# Nanobody variants against a Streptomyces barstar domain-containing protein

The target is a barstar (barnase inhibitor) domain-containing protein from Streptomyces, possibly just one domain of it.

Target sequence: MPKKTPPTELVVDLRGRSFDTLDEFWDAVAGPLGLPEGFGRNPDALRDTLQAGGVSEVVDSYDVIVVHADKRGIFASRDHETRALRTAFAGRRSQLLAHPLS

Starting nanobody, numbered sequentially along the chain: QVQLVESGGGLVQAGGSLRLSCAASGSSLSDYLVGWYRQAPGKQRELVAAILDSDLTTYADSVKGRFTISRGNAKNTVYLQMNSLSVEDTAVYYCAAQGREGFVVRLTATAYDYWGQGTQVTVSS

Predicted complex (target, then binder):
Amino acid sequence: MPKKTPPTELVVDLRGRSFDTLDEFWDAVAGPLGLPEGFGRNPDALRDTLQAGGVSEVVDSYDVIVVHADKRGIFASRDHETRALRTAFAGRRSQLLAHPLS
Amino acid sequence: QVQLVESGGGLVQAGGSLRLSCAASGSSLSDYLVGWYRQAPGKQRELVAAILDSDLTTYADSVKGRFTISRGNAKNTVYLQMNSLSVEDTAVYYCAAQGREGFVVRLTATAYDYWGQGTQVTVSS
Repeated sequence: MPKKTPPTELVVDLRGRSFDTLDEFWDAVAGPLGLPEGFGRNPDALRDTLQAGGVSEVVDSYDVIVVHADKRGIFASRDHETRALRTAFAGRRSQLLAHPLS
Repeated sequence: QVQLVESGGGLVQAGGSLRLSCAASGSSLSDYLVGWYRQAPGKQRELVAAILDSDLTTYADSVKGRFTISRGNAKNTVYLQMNSLSVEDTAVYYCAAQGREGFVVRLTATAYDYWGQGTQVTVSS
């Protein structure tokens, strides 16, 4: 069957929550993103899941993955692993939107 | 139980504007992702725009910059402002609402719990 269906998006809305550690982030997104047991819980594993596929049936079933978060905690940090996390969303099929606090 | 009724459709010349309204009864729309979809003859129903709140909106590429989705503050209403209309925008426009499951919403037609009956928009050249 040719793919003539409209693009689909999975939206994970984390606004209103603060994540002070990456473990808190992994715990929050494991269900919504359908991350399997044994998922590596690191930015490279996330990048593979989002961009290459073949890791999560949930992620693979949508054309686009969008995550919304507040610009606080890990999403306001400049450390290496946090930057790698934000970079994992860089690509045609995913986006991380860190919203400024008012 | 949410019932959705679209209004504001009609005939408009190319380059013109229309404002569609989606009115809800039975429940507030404030906890719902509300989407506008359209279906032209012989085509599949496609997403036009969706809104959860003023900071979480999505638009189809074909309407970005021309259409704006918004909520009415005091009423159970969602609007679609359509500017710079062209013949390709001719379709039946449907309002749809999806309840959240935790903090996840899904922009796919099977995820919506309620649909309106549709309102026709016809753009003449």

All structures and binding effects described here are computed predictions, with no experimental measurements behind them.

## Round 1: Thr58 to Val and Arg100 to Gly

With Thr58 to Val in CDR2 and Arg100 to Gly in CDR3, the nanobody is predicted to bind worse than the starting design. Thr58 only grazes the target's Glu9, whereas Arg100 forms a salt bridge with the target's Asp13. Glycine removes that positive charge, and valine replaces a hydroxyl with a methyl beside a carboxylate. Either could be costly, but the variant has no reliable bound arrangement to inspect.

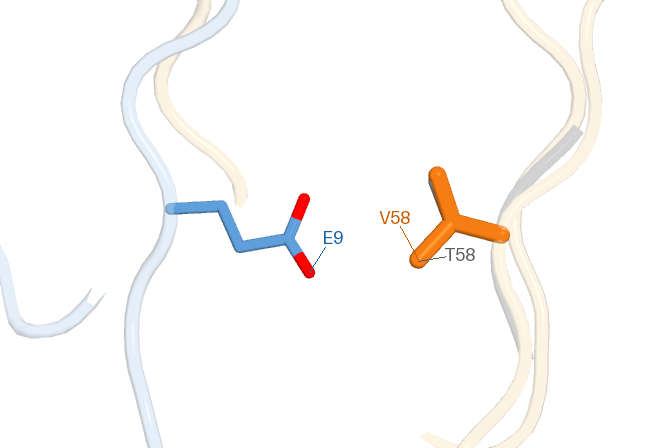
The binder's Thr58 to Val is overlaid on the earlier pose near target Glu9, with the old side chain gray, the new one orange and the target residue blue. Dashes in these pictures mark polar contacts in a single prediction; a bond that most other predictions lack is treated as absent in the text.

## Round 2: Asp53 to Ser

Asp53 to Ser, in CDR2, makes predicted binding weaker. The aspartate pairs with the target's Arg15, and without it the nanobody cannot be placed with confidence. Serine can still hydrogen bond but has no charge, so being small and polar is probably not enough here.

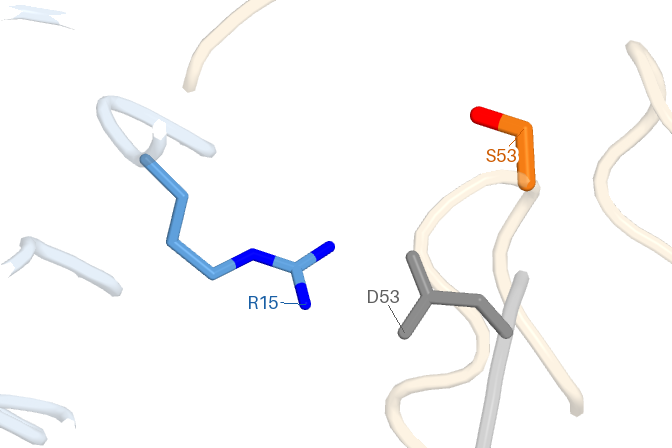
The binder's Asp53 to Ser is overlaid on the earlier pose beside target Arg15.

## Round 3: Phe103 to Gly

When CDR3 takes Phe103 to Gly, the modelled interface deteriorates. Phe103 rests against the target's Val12, Asp13, Leu14 and Pro32, and its backbone hydrogen bonds to that of Asp13. Glycine could make the same bond in principle, but it has no side chain to bury and loosens the loop. That may be why no convincing complex emerges.

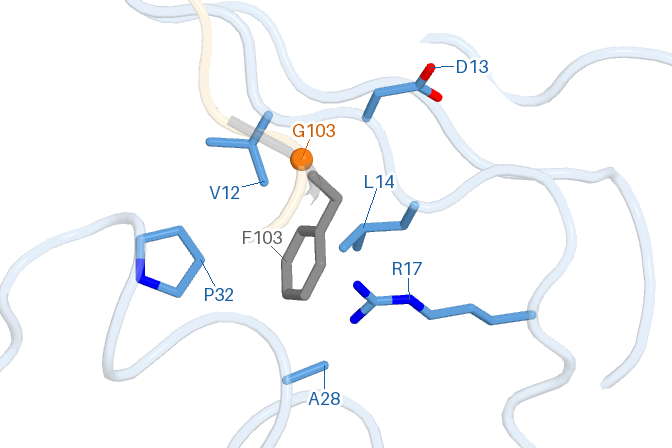
The binder's Phe103 to Gly is shown among target Val12, Asp13, Leu14 and Pro32.

## Round 4: Arg100 to Met and Thr108 to Ser

Two CDR3 mutations, Arg100 to Met and Thr108 to Ser, together weaken the modelled interaction. Methionine keeps much of arginine's length but cannot form the salt bridge with the target's Asp13. Serine trims a methyl from the residue that leans on the target's Thr8. The variant's placement is uncertain, and the two effects cannot be separated.

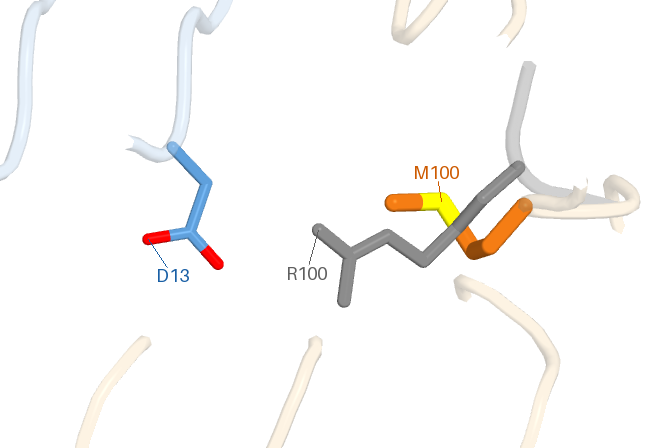
The binder's Arg100 to Met is overlaid on the earlier pose beside target Asp13.

## Round 5: Leu52 to Tyr and Phe103 to Met

Leu52 to Tyr in CDR2, combined with Phe103 to Met in CDR3, is predicted to bind worse. Leu52 just brushes the target's Asp13 and Arg15, and a tyrosine might crowd them. Methionine is hydrophobic, but may cover the target's Val12, Leu14 and Pro32 less well than a rigid ring. With no dependable model of the complex, both explanations remain open.

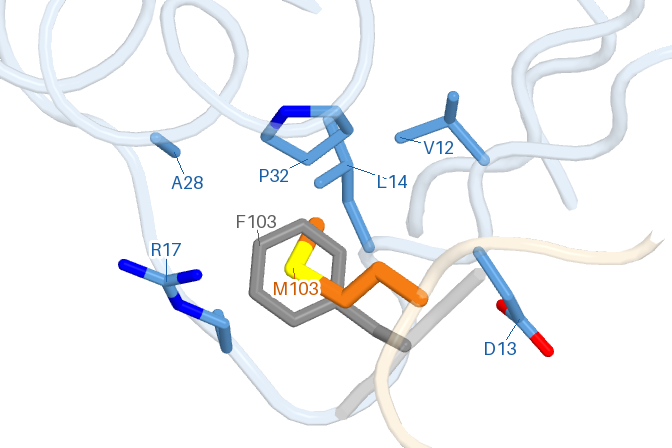
The binder's Phe103 to Met is shown among target Val12, Asp13, Leu14 and Pro32.

## Round 6: Leu56 to Trp

After Leu56 to Trp in CDR2, predicted binding is weaker, so the starting sequence remains the best design so far. The leucine lies against the target's Arg15 and His68, while the tryptophan variant finds no well-defined position. The indole may be too bulky beside Arg15, which also has to reach the binder's Asp53.

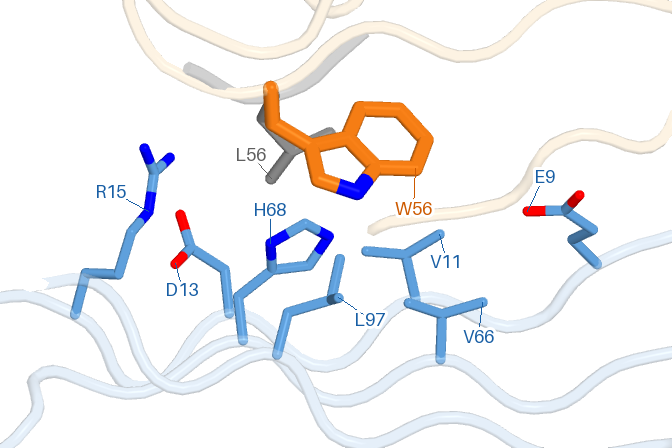
The binder's Leu56 to Trp is overlaid on the earlier pose, with target residues including Val11, Asp13, Arg15 and His68.

## Round 7: Thr58 to Ser

With Thr58 to Ser in CDR2, the modelled interface improves, and the mutation is carried forward. Threonine hardly engages the target's Glu9, but serine hydrogen bonds to it. Both have a hydroxyl, so losing the methyl probably lets that group turn toward the carboxylate. The gain comes even though the binder's Phe103 loses packing against the target's Val12, Asp13 and Pro32 in this model.

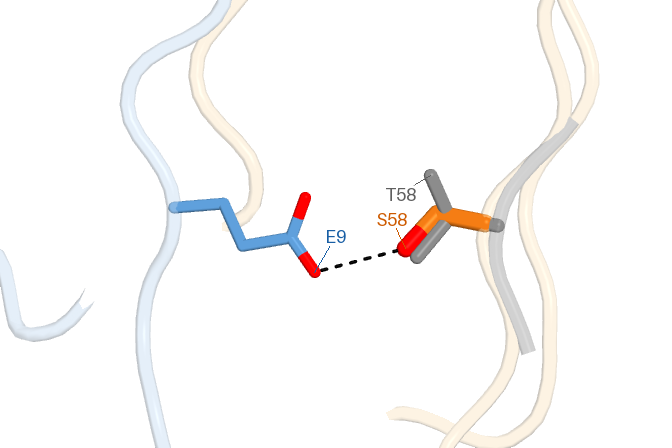
The binder's Thr58 to Ser is shown beside target Glu9.

## Round 8: Tyr112 to Phe

Adding Tyr112 to Phe in CDR3 makes predicted binding stronger, and the best design so far now carries Ser58 and Phe112. Neither ring is in sustained contact with the target, so the contacts do not explain the gain. Removing the hydroxyl might change how CDR3 settles against the rest of the nanobody.

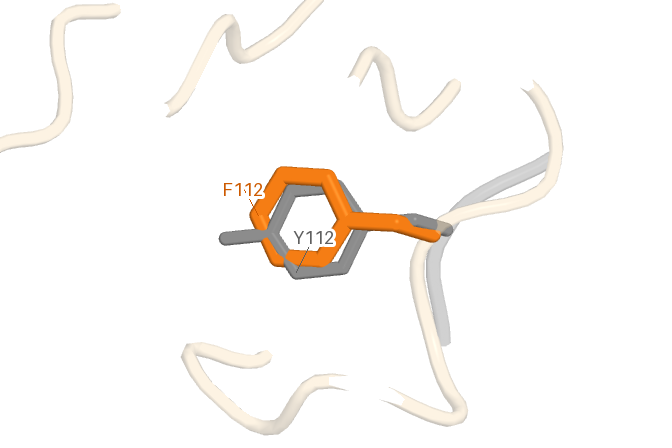
The binder's Tyr112 to Phe is shown, with no target residue close enough to draw.

## Round 9: Leu33 to Val

Leu33 to Val, in CDR1, is predicted to bind worse and is set aside. Neither side chain consistently touches the target, but contacts shift elsewhere. The binder loses the salt bridge from Asp53 to target Arg15, the packing of Val105 on target Val11 and the hydrogen bond from Arg106 to target Tyr62. In exchange, its Ser54 hydrogen bonds to target Asp13 and its Phe103 regains target Pro32. The shorter side chain seems to reposition the neighbouring loops, at a net cost.

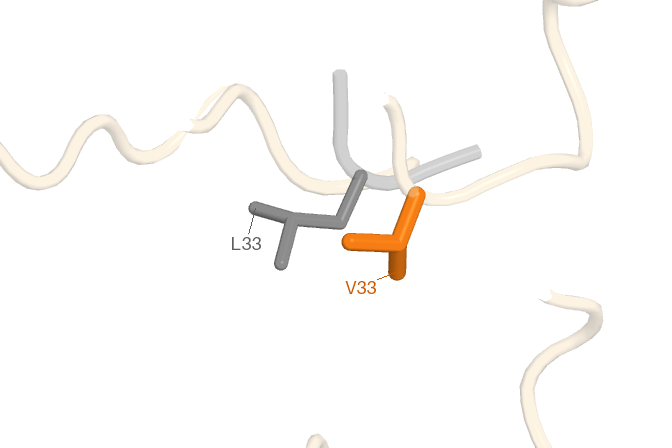
The binder's Leu33 to Val is shown, with no target residue near enough to appear.

## Round 10: Arg100 to Lys and Val104 to Ala

With Arg100 to Lys and Val104 to Ala, both in CDR3, the modelled interaction gets weaker. Lysine keeps the salt bridge to the target's Asp13, though not arginine's additional packing on it. Val104 sits against the target's Pro32, whereas alanine only skims that residue and the target's Leu10, Val11 and Val12. The binder's Phe103 recovers contact with Pro32, evidently without compensating. Both mutations give up some packing, and either could account for the result.

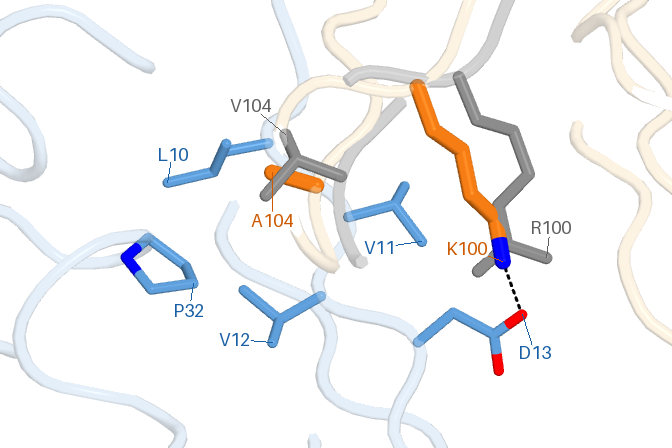
The binder's Val104 to Ala and Arg100 to Lys are shown with target Leu10, Val11, Val12, Asp13 and Pro32.

## Round 11: Leu107 to Gln

Leu107 to Gln, in CDR3, makes predicted binding far weaker. The leucine lies against the target's Glu9, and their backbones share a hydrogen bond. With the backbone bonds from binder Val105 to target Val11 and binder Phe103 to target Asp13, this lays CDR3 along the target's strand like an extra strand of sheet. The glutamine variant has no trustworthy docked position. A nonpolar side chain probably shelters this end of the pairing, where an amide would be costly to remove from water.

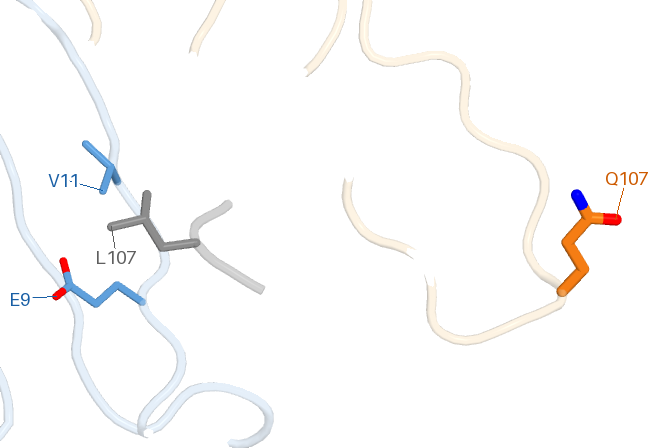
The binder's Leu107 to Gln is overlaid on the earlier pose near target Glu9 and Val11.

## Round 12: Leu33 to Val and Gly99 to Pro

Leu33 to Val in CDR1, now paired with Gly99 to Pro in CDR3, is predicted to bind better, and both join the best design so far. Neither position has a lasting target contact, before or after. Elsewhere, the binder's framework residue Gln44 comes to rest on target Pro6 and its Leu52 on target Val11. Less favorably, its Asp53 approaches the like-charged target Asp13, and its Phe103 and Val105 lose packing on target Arg17 and Val11, respectively.

Val33 alone is unfavorable in this same background in round 9, so the proline is what turns the result around. It may stiffen the backbone just ahead of the binder's Arg100 and help hold CDR3 in a useful shape. Proline is not tested alone, so whether it needs Val33 is unknown.

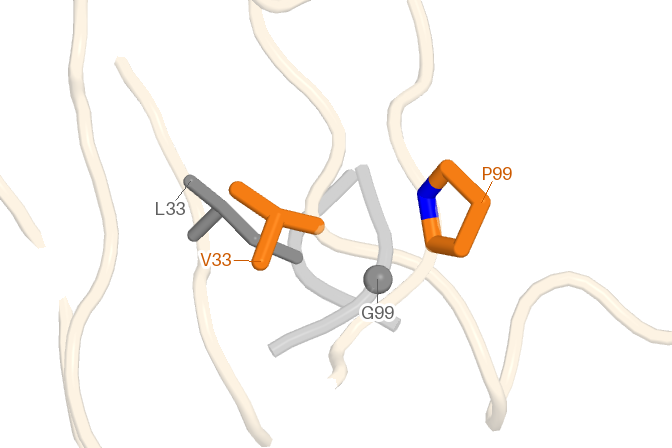
The binder's Leu33 to Val and Gly99 to Pro are shown, with no target residue close enough to draw.

## Round 13: Arg100 to Lys and Arg106 to Gln

When CDR3 takes Arg100 to Lys and Arg106 to Gln, the modelled interface deteriorates sharply. Beforehand, Arg100 pairs with the target's Asp13 and Arg106 lies against the target's Tyr62; afterwards, the complex cannot be modelled reliably. Lysine can keep the salt bridge, as in round 10, which casts suspicion on glutamine, a shorter, neutral partner for an aromatic ring. The backgrounds differ, however, and neither mutation is isolated.

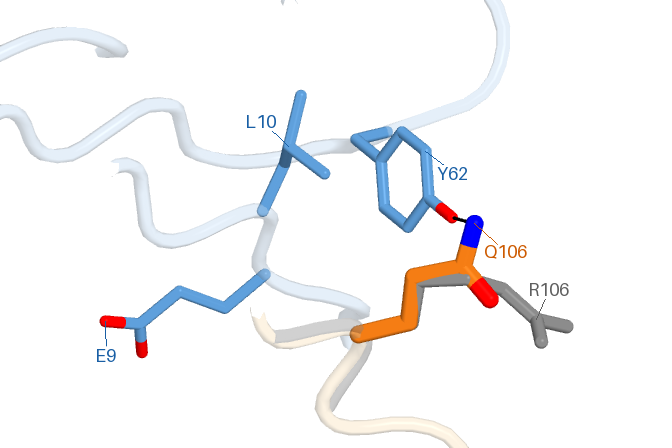
The binder's Arg106 to Gln is shown with target Glu9, Leu10 and Tyr62.

## Round 14: Phe103 to Lys

Phe103 to Lys, in CDR3, weakens the modelled interaction. Lysine preserves the backbone hydrogen bond to the target's Asp13 and leans on that residue, but gives up the ring's contacts with the target's Val12, Leu14 and Pro32. A new contact between binder Val104 and target Leu10 does not make up for it. Since the backbone bond survives, the loss points to hydrophobic packing as the main job of this side chain.

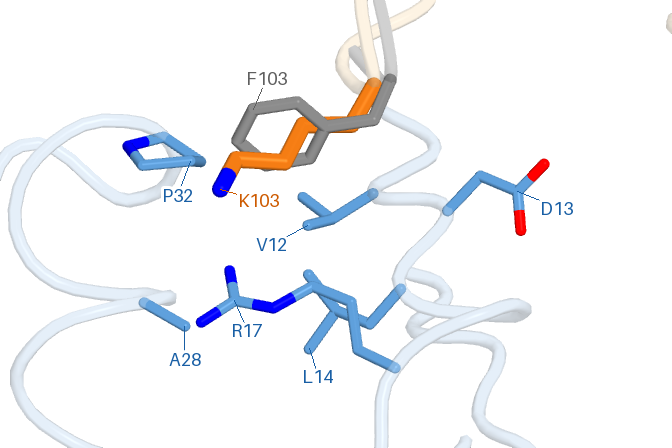
The binder's Phe103 to Lys is shown among target Val12, Asp13, Leu14 and Pro32.

## Round 15: Asp53 to Glu

With Asp53 to Glu in CDR2, the nanobody is predicted to bind far worse. Aspartate forms a salt bridge with the target's Arg15 despite sitting close to the target's Asp13, whereas glutamate holds no persistent contact with the target. The charge is unchanged, so the extra methylene presumably spoils the geometry. Taken with the serine in round 2, this suggests that both charge and length matter.

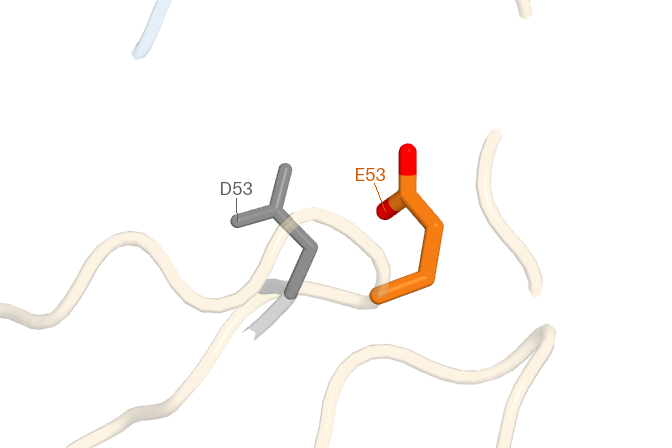
Asp53 to Glu is shown with the old binder overlaid on the new pose and no target residue close enough to draw.

## Round 16: Arg100 to Ala and Arg106 to Ile

Arg100 to Ala and Arg106 to Ile, both in CDR3, leave predicted binding much weaker. Alanine cannot pair with the target's Asp13, and branched isoleucine lacks the reach and flat, charged end that arginine can offer the target's Tyr62. No credible bound arrangement is found, and the cost cannot be divided between the two mutations.

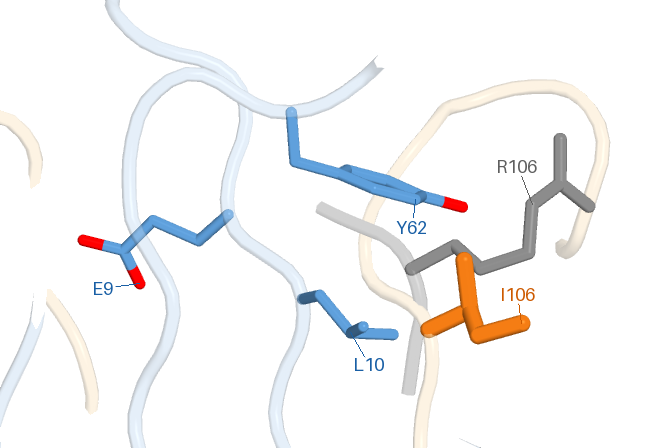
The binder's Arg106 to Ile is shown with target Glu9, Leu10 and Tyr62.

## The best design and what the predictions favor

The best design overall comes from round 12 and carries Leu33 to Val, Thr58 to Ser, Gly99 to Pro and Tyr112 to Phe. It is predicted to bind far better than the start, although confidence in its modelled interface is only moderate.

Final nanobody: QVQLVESGGGLVQAGGSLRLSCAASGSSLSDYVVGWYRQAPGKQRELVAAILDSDLTSYADSVKGRFTISRGNAKNTVYLQMNSLSVEDTAVYYCAAQPREGFVVRLTATAFDYWGQGTQVTVSS

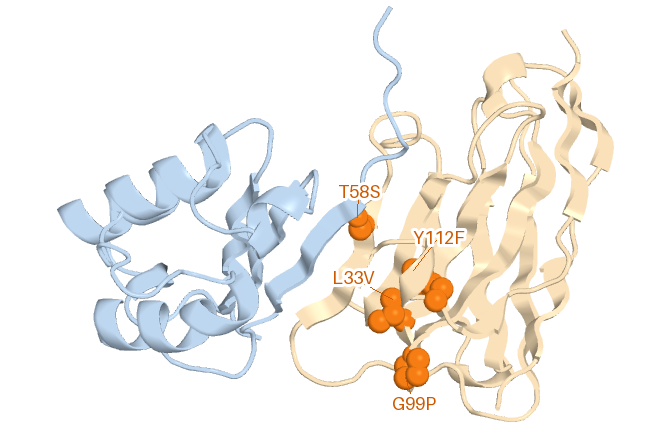
The whole final complex is shown with the target pale blue, the binder pale orange and the side chains that differ from the start as orange spheres.

The predictions favor a CDR3 that pairs its backbone with the target's strand from Glu9 to Asp13, through binder positions 103, 105 and 107. Nonpolar side chains accompany that pairing: phenylalanine at 103 over the target's Val12, Leu14 and Pro32, and leucine at 107 against the target's Glu9 and Val11. Paired mutations also support, less directly, keeping the binder's Val104 on target Pro32, its Arg100 opposite target Asp13 and its Arg106 against target Tyr62.

In CDR2, the favored side chains are closely matched in size: aspartate at 53 for the target's Arg15, leucine at 56 against its Arg15 and His68, and serine at 58 for its Glu9. Away from the contact surface, the models prefer a binder with Phe112, and with Val33 only alongside Pro99.

They argue against removing the ring at binder position 103, making 107 polar, putting tryptophan at 56, neutralizing or lengthening the acid at 53, and replacing both CDR3 arginines at once.